# Shaping a nanobody against a DUF192 domain

The target is a DUF192 domain-containing protein from Candidatus Pacearchaeota, and the sequence used here may be only one domain of it. The site consists mostly of loops rich in phenylalanine and leucine, with some residues from neighbouring strands.

Target sequence: MVVINHKGKKINIPAKKVSFFSTGLIFRTKNTKNLWFRNLPKGNFSLTSLFVFFPFLVLWLDEKNNVIDTRIAGPFKLSIKTKRIFSSIIEIPLNKRNIKIINFFVGKGNI

Starting nanobody: QVQLVESGGRLVQTGGSLRLSCAASGDVDSILAVGWFRQAPGKEREFVAAILWKSGGTYYADSVAGRFTISRDNAKNTVALQMNSLKPEDTAIYYCAAVVVSLDTFLKAYWGQGTQVTVSS

Structure prediction before any mutation:
């Protein structure tokens, strides 16, 4: 579990802590765990979904776990980026288990 | 940084075979995986095959499984795609792609320029 702050609310996200060198969602199924990439070098480097086979929600976090940007990323994208400086990332597969989290960040009309 | 150069694309007949090659250079020790994507005219780029750099585990799109084989030559830092039983539907530009991670790059993708494969009826 990781506690994050978004729009003045504290939210608990079930996520596996992974290191900077983790392969992430690459070659996993859509039913894999949510991932929290901790202790990233402070910056705004891009992500990739190049060998990821399902869409996922990206949450960019500052050092206080405030959500500073969000995006639905599709599979096979070279570059997924924010203009904001971030310190960690949560990757959340779009699946049935995560539906409440997805709806919270992207609204009711997004299926 | 990683540079990728594809080669081997050409015109072949239906049922023929072709071998594509992708030479990787630069920071090759940071590579996690290398693979092939293709883009046919009027279509989106689609996944073809990938190989994990260290373990050698392979992955294939359903449309090419059993016909295509991806392999790595560690001594030359090259990845090959052996394409057998080619069909007109395999006509596309084939792109080599790599995902790397290092302290400077965090899960970054690199893309080759592409090589044209044309399968005639």
């Amino acid at each position: 579990m990781v506690v994050i702050n978004h729009k003045g609310k504290k939210i608990n996200i079930p996520a596996k802590k992974v290191s900077f060198f983790s392969t992430g969602l690459i070659f996993r199924t859509k039913n894999t765990k949510n991932l929290w990439f901790r202790n990233l070098p402070k910056g705004n480097f891009s992500l990739t979904s190049l060998f990821v086979f399902f869409p996922f929600l990206v949450l960019w976090l500052d050092e206080k776990n405030n959500v500073i940007d969000t995006r639905i990323a599709g599979p096979f994208k070279l570059s997924i980026k924010t203009k904001r400086i971030f310190s960690s990332i949560i990757e959340i597969p779009l699946n049935k288990r995560n539906i409440k989290i997805i709806n919270f960040f992207v609204g009711k009309g997004n299926i | 940084q990683v540079q990728l150069v594809e080669s081997g694309g050409r015109l072949v007949q239906t049922g023929g075979s072709l071998r594509l090659s992708c030479a990787a250079s630069g920071d090759v020790d940071s590579i996690l995986a290398v693979g092939w994507f293709r883009q046919a005219p009027g279509k989106e780029r689609e996944f073809v095959a990938a190989i994990l750099w260290k373990s050698g585990g392979t992955y294939y799109a359903d449309s090419v499984a059993g016909r295509f084989t991806i392999s790595r030559d560690n001594a030359k830092n090259t990845v090959a795609l052996q394409m057998n039983s080619l069909k007109p539907e395999d006509t596309a530009i084939y792109y080599c792609a790599a995902v790397v991670v290092s302290l400077d790059t965090f899960l970054k993708a690199y893309w080759g320029q592409g090589t044209q494969v044309t399968v005639s009826s």

All structures and binding outcomes here are computed, not measured. Residues are numbered sequentially along each chain, without an antibody numbering scheme.

In the starting model, the nanobody's CDR3 loop reaches from target F20 and F21 to L50 and L78. CDR1 meets target T23, CDR2 lies against target F27, and the framework covers target L50, F51, F53 and F76. Each round applies its swaps to the best design so far.

## CDR3 and the loop around target F20

Round 1 swaps V to T at position 34 and L to R at position 107. The variant's predicted affinity is much higher than that of the starting design.

Position 34, in CDR1, only brushes target F51 with either side chain. In CDR3, L107 sits loosely near the target, whereas R107 hydrogen bonds to the backbone of target F20 and S22 and rests against L47. Its own backbone also bonds to both the backbone and the side chain of target S46. Arginine's long stem and branched tip suit exposed loop carbonyls, which probably outweighs the packing that binder A33 and A97 lose. Neither swap is tested alone, and both are carried forward.

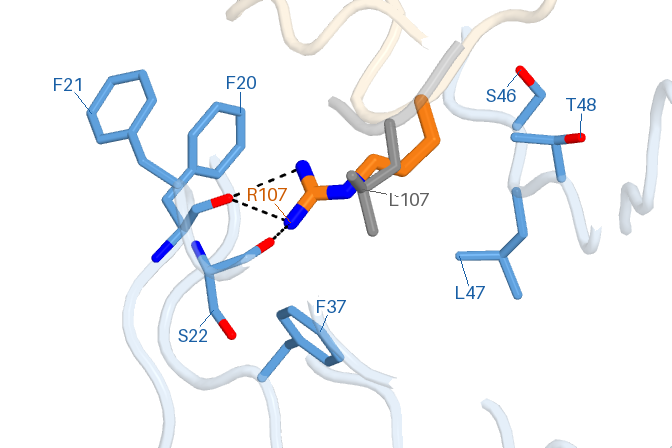
L to R at position 107 near target F20, S22, S46 and L47, with the old side chain in gray, the new one in orange and target residues in blue. Dashes in these pictures mark polar contacts in a single prediction; the discussion ignores those that don't recur across predictions.

Round 2 swaps V to G at position 101 and S to G at position 102. The modelled association is far weaker than in the best design so far.

Binder V101 lies against target F20 and F21, but glycine merely grazes F20. Position 102 has little contact either way. Binder R107 also loses its bonds to target F20 and S46, while gaining a backbone bond to T48. Adjacent glycines may both remove a hydrophobic contact and loosen the loop that positions the arginine. The swaps are dropped.

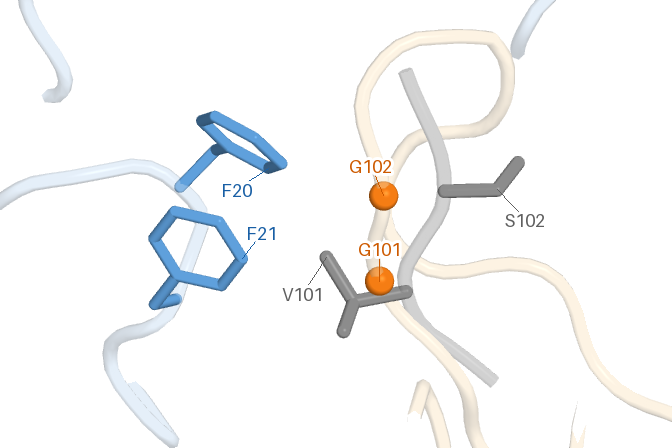
V to G at position 101 and S to G at position 102, beside target F20 and F21.

Round 3 swaps I to V at position 51 and R to Y at position 107. Introducing them is predicted to lower binding sharply.

Position 51 remains marginal to target F27. Binder Y107 keeps a hydrogen bond to the backbone of target S22 and meets target F37, but the bonds to F20 and S46 disappear. A rigid ring ending in a hydroxyl seems unable to bridge the loops as arginine does. I51 and R107 stay.

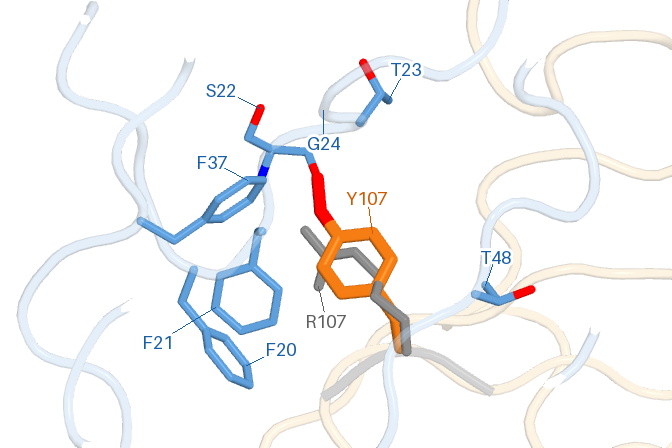
R to Y at position 107, near target F20, S22 and F37.

## CDR1 and the middle of CDR3

Round 4 swaps T to L at position 34 and D to E at position 104. Affinity, as computed, is higher than that of the best design so far.

L34 skims target F51 just as threonine does, and E104, like aspartate, stays at the fringe of target G43, N44 and F45. The one new contact is between binder L32 and target I26. Leucine might subtly reposition CDR1, but the contacts do not settle why the pair helps. Both swaps are carried forward.

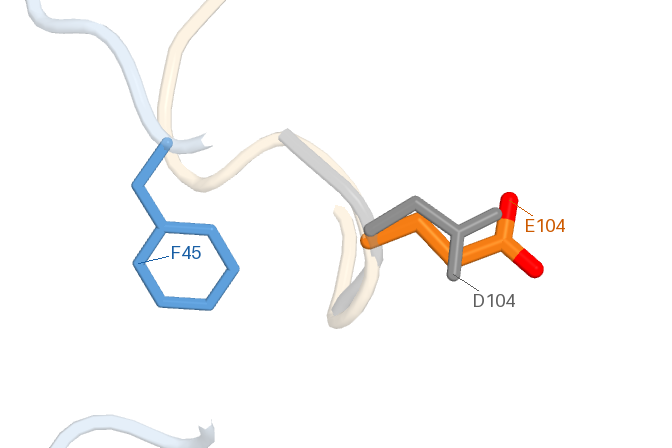
D to E at position 104, beside target F45.

Round 5 swaps F to M at position 106 and R to K at position 107. In this variant, the predicted hold on the target is much weaker.

Binder F106 sits in a hydrophobic cluster formed by target F20, F37, L40, F45, L47 and I89, and methionine reaches the same residues. K107 keeps the bonds to target S22 and S46 but loses the F20 bond and the L47 contact. Binder L32 also leaves target I26. Positive charge alone may be insufficient at 107, although the more flexible methionine could share the blame. Neither swap is kept.

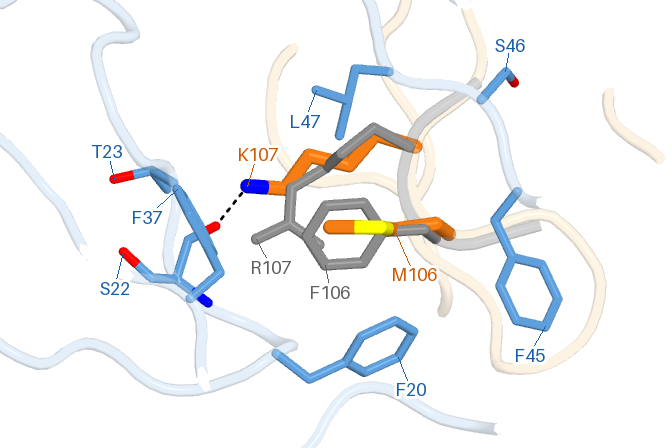
F to M at position 106 and R to K at position 107, among target F20, S22, F37, F45, S46 and L47.

Round 6 swaps L to Q at position 32 and L to W at position 34. These changes are expected to reduce binding greatly.

Polar Q32 retains leucine's contact with target T23 but not with hydrophobic I26. W34 adds bulk without getting more than a glancing touch of target F51. Binder R107 gains a salt bridge to target E91 and loses its bond to F20, which suggests a shifted pose that the new charge pair cannot rescue. Both leucines stay.

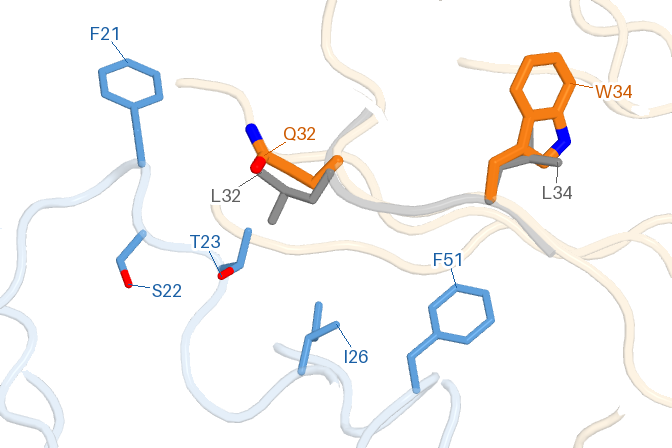
L to Q at position 32 and L to W at position 34, near target T23, I26 and F51.

Round 7 swaps V to A at position 101 and F to R at position 106. The variant's modelled affinity is far below that of the best design so far.

A101 still reaches target F20 and F21. R106, however, lies along target P41 and F45 and gives up the rest of the cluster, plausibly because a charged tip is costly to bury there. Binder T105 and R107 lose their bonds to target S46, and added packing by binder L103 and R107 does not compensate. The pair is discarded.

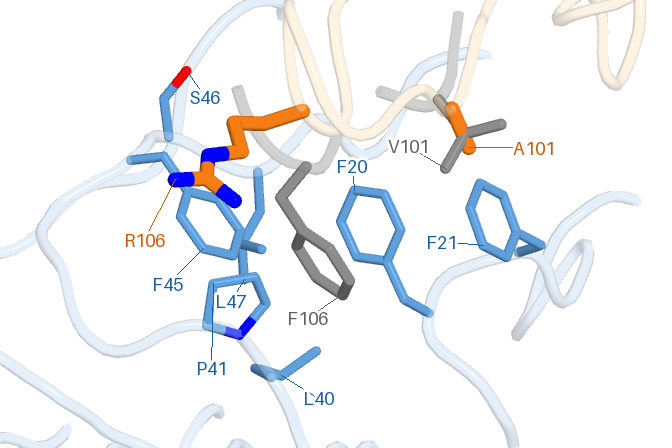
F to R at position 106 and V to A at position 101, with target F20, F21, P41, F45 and S46.

Round 8 swaps T to E at position 105 and A to T at position 109. The interaction is computed to be much weaker.

Binder T105 makes a backbone-to-backbone hydrogen bond with target S46. E105 lacks it, and binder R107 loses its equivalent bond too. At 109, threonine exchanges alanine's contact with target L78 for one with T48, while keeping L50. Either side chain could be nudging CDR3 out of alignment with the target backbone. T105 and A109 remain.

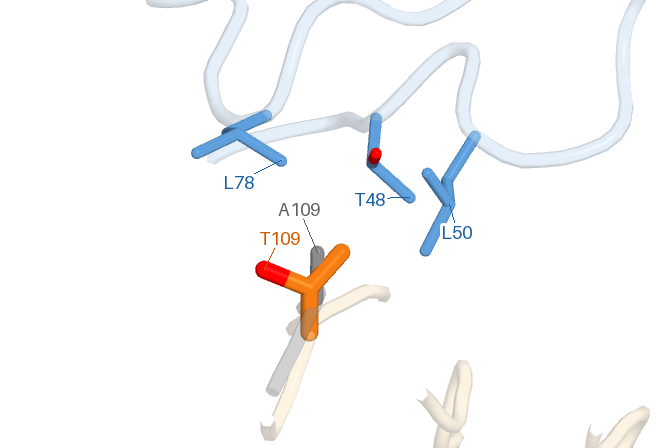
A to T at position 109, beside target T48, L50 and L78.

## CDR2 and the patch around target F27

Round 9 swaps L to W at position 52 and E to H at position 104. Introducing them lowers predicted binding.

Binder L52 contacts target F27, and tryptophan extends this to T23 and I26. Binder A33 also reaches F27. H104, though, withdraws from target G43 and N44. Binder T105 loses its bond to target S46, and R107, now touching target F37, loses part of its hydrogen bonding. The wider CDR2 contact may come at the expense of CDR3. The swaps are set aside.

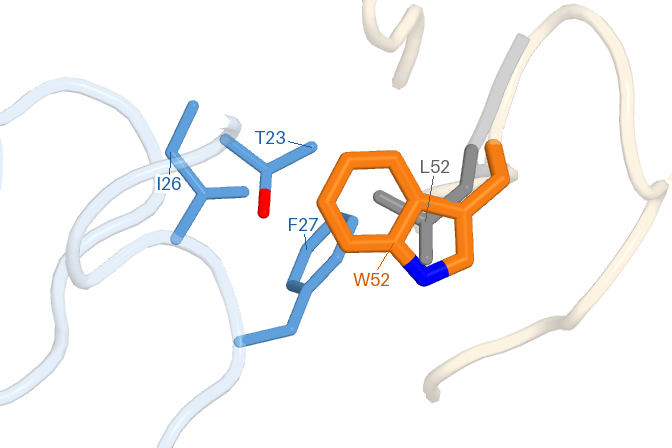
L to W at position 52, against target T23, I26 and F27.

Round 10 swaps L to F at position 52 and E to A at position 104. Predicted affinity is again lower than that of the best design so far.

F52 covers the same target residues as tryptophan, and A104 only grazes target F45. This time the CDR3 hydrogen bonds survive, so their loss cannot explain both results. Each variant adds an aromatic ring at 52 and removes the acid at 104, and either could be responsible. L52 and E104 stay.

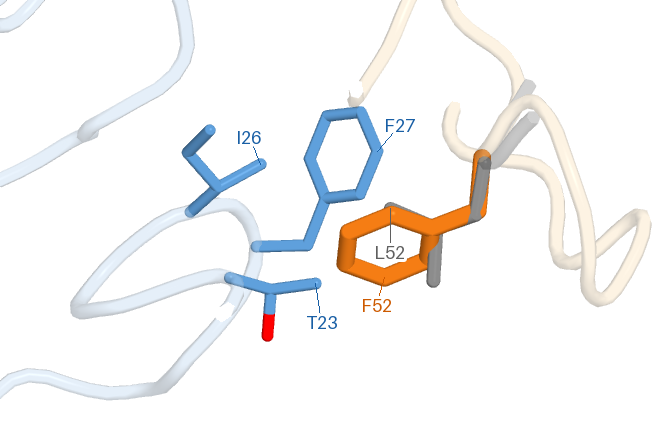
L to F at position 52, against target T23, I26 and F27.

## The cluster around target F45 and L47

Round 11 swaps L to R at position 103 and F to G at position 106. The modelled association is about as strong as in the best design so far.

Glycine vacates the hydrophobic cluster. Meanwhile, R103 keeps leucine's contact with target F20, adds P41 and hydrogen bonds to the backbone of N39. Binder R107 retains its bonds and reaches target F37, while binder L32 leaves target T23. The arginines may make up for the missing ring, so F106 is not indispensable in every setting. With no gain, the pair is not adopted.

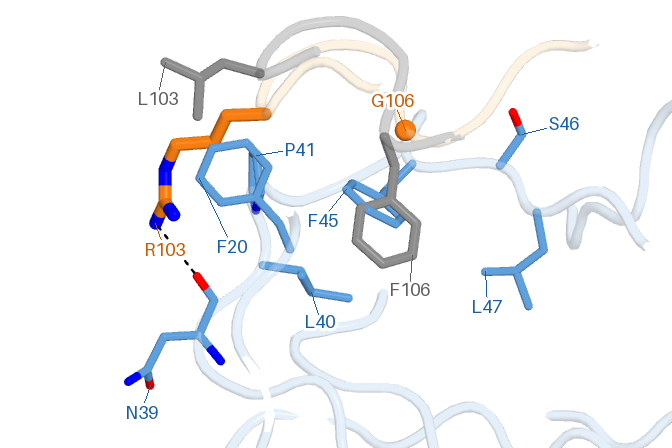
F to G at position 106 and L to R at position 103, near target F20, N39, P41, F45 and L47.

Round 12 swaps L to I at position 103 and K to Q at position 108. The pair is expected to lower binding.

I103 meets target F20 as leucine does, and position 108 remains peripheral, near target T48. Binder T105 loses its backbone bond to target S46. Isoleucine's branching close to the backbone, or the lost charge at 108, might alter the loop's shape. Neither swap is retained.

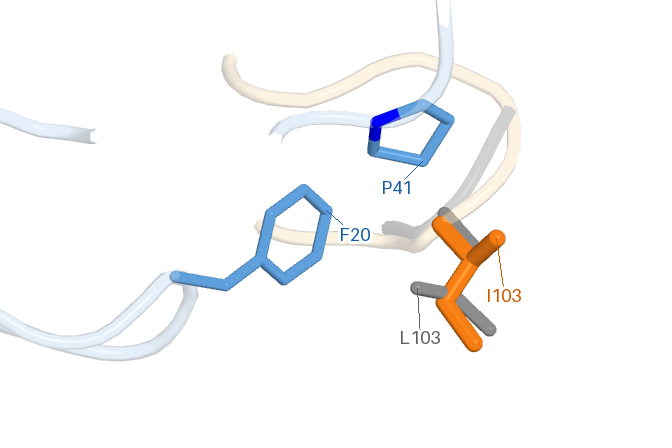
L to I at position 103, beside target F20 and P41.

Round 13 swaps Y to M at position 59 and F to L at position 106. The variant's computed affinity is lower.

In CDR2, M59 keeps tyrosine's contact with target F27 and adds F53. L106 stays in the cluster but trades target F37 and I89 for F86. Bonding from binder T105 and R107 to target S46 is partly lost. Leucine supplies the hydrophobicity, but perhaps not the shape that keeps its neighbours aligned. Y59 and F106 stay.

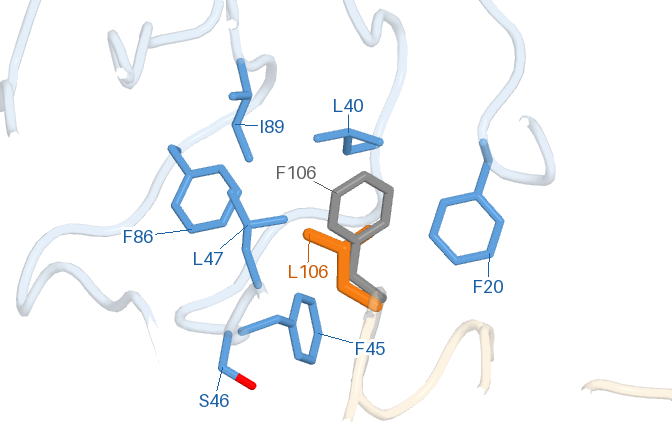
F to L at position 106, among target F20, L40, F45, L47, F86 and I89.

Round 14 swaps V to Q at position 101 and F to S at position 106. The predicted interaction is far weaker than in the best design so far.

Q101 keeps target F20 but loses F21, which binder L103 picks up. S106 hydrogen bonds to target S46 and touches F45, leaving most of the cluster uncovered. Binder L32 and V99 both lose target I26, and L32 also loses T23. The new polar bonds apparently cannot repay such widespread loss of packing, and the swaps are dropped.

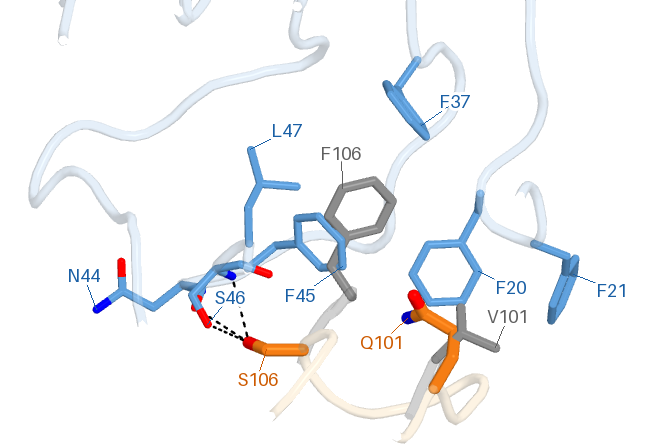
F to S at position 106 and V to Q at position 101, near target F20, F21, F45 and S46.

Round 15 swaps G to N at position 35 and F to S at position 106. Introducing them cuts predicted binding severely.

The variant cannot be placed reliably on the target, so its contacts offer no explanation. Binder G35 lies close to target F51, where a side chain might crowd the interface, and serine again removes the ring at 106. Neither change is kept.

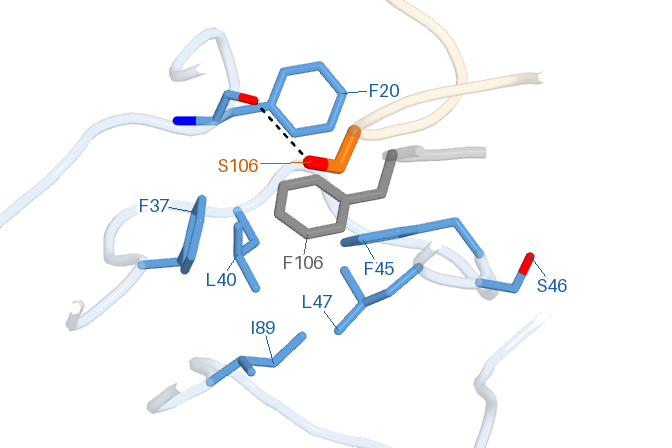
F to S at position 106, with target F20, F37, L40, F45, L47 and I89.

## The surfaces at target L50 and F21

Round 16 swaps Y to G at position 59 and A to L at position 97. Modelled affinity is much lower than that of the best design so far.

G59 all but abandons target F27. L97 presses against target L50 and F51, which alanine only skims, yet binder L32 and V99 lose target I26 and binder T105 loses its S46 bond. The larger residue may prop the surfaces apart, though losing the tyrosine could also account for the drop. The pair is discarded.

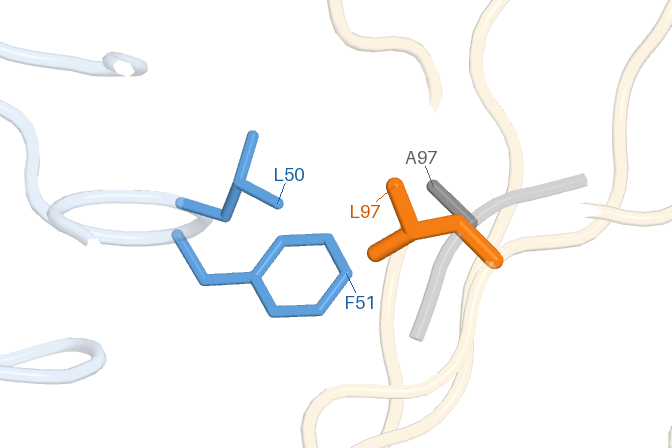
A to L at position 97, against target L50 and F51.

Round 17 swaps V to L at position 101 and L to R at position 103. The variant is predicted to bind more weakly.

L101 contacts target F20 and F21 as valine does. R103 meets F20 without the N39 bond seen in round 11, so that bond may depend on the room left by glycine at 106. Binder L32 loses target T23 and I26, possibly because extra bulk tilts the nanobody. V101 and L103 stay.

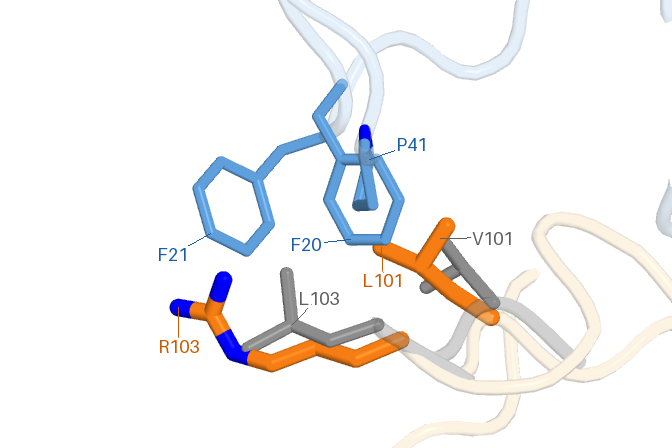
V to L at position 101 and L to R at position 103, near target F20, F21 and P41.

## What this target wants from a binder

The best design overall comes from round 4. It differs from the start by V to L at position 34, D to E at position 104 and L to R at position 107. Its predicted binding is far stronger, with moderate confidence in the modelled interface.

Final nanobody: QVQLVESGGRLVQTGGSLRLSCAASGDVDSILALGWFRQAPGKEREFVAAILWKSGGTYYADSVAGRFTISRDNAKNTVALQMNSLKPEDTAIYYCAAVVVSLETFRKAYWGQGTQVTVSS

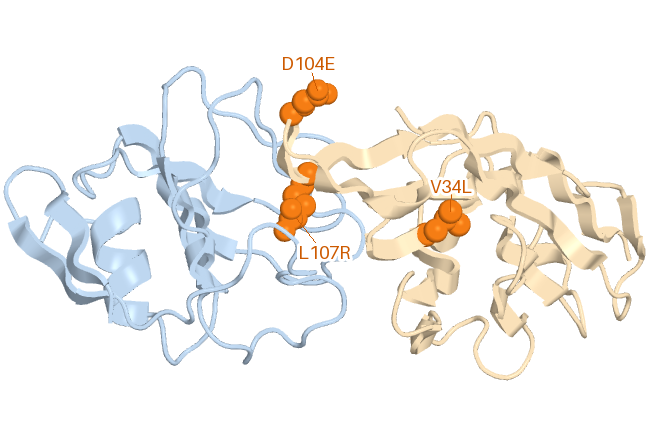
The final complex, with the target in pale blue, the binder in pale orange and the side chains that differ from the start as orange spheres.

The predictions favor a broad hydrophobic face held in place by hydrogen bonds to the target's loops. In CDR3, they favor arginine at 107 to bridge target F20, S22 and S46, with T105 pairing along the S46 backbone. Phenylalanine is the best-supported choice at 106, matched only by glycine together with R103. Compact V101 suits target F20 and F21, and small A109 suits L50 and L78.

Elsewhere, the favored design sets binder L32 and V99 against target I26, and binder L52 and Y59 against target F27. Binder F37, F47 and W111 cover the patch around target L50, F51 and F76, though these framework positions are never varied. L34 and E104 are favored as a pair despite making little contact.

Because every round combines swaps, these single-position preferences remain inferences. The predictions argue against glycines at 101 and 102, lysine or tyrosine at 107, serine or arginine at 106, and added bulk at 35, 52 or 97. Above all, they disfavor gaining a local contact at the cost of the bonds to target S46 or the packing on target I26.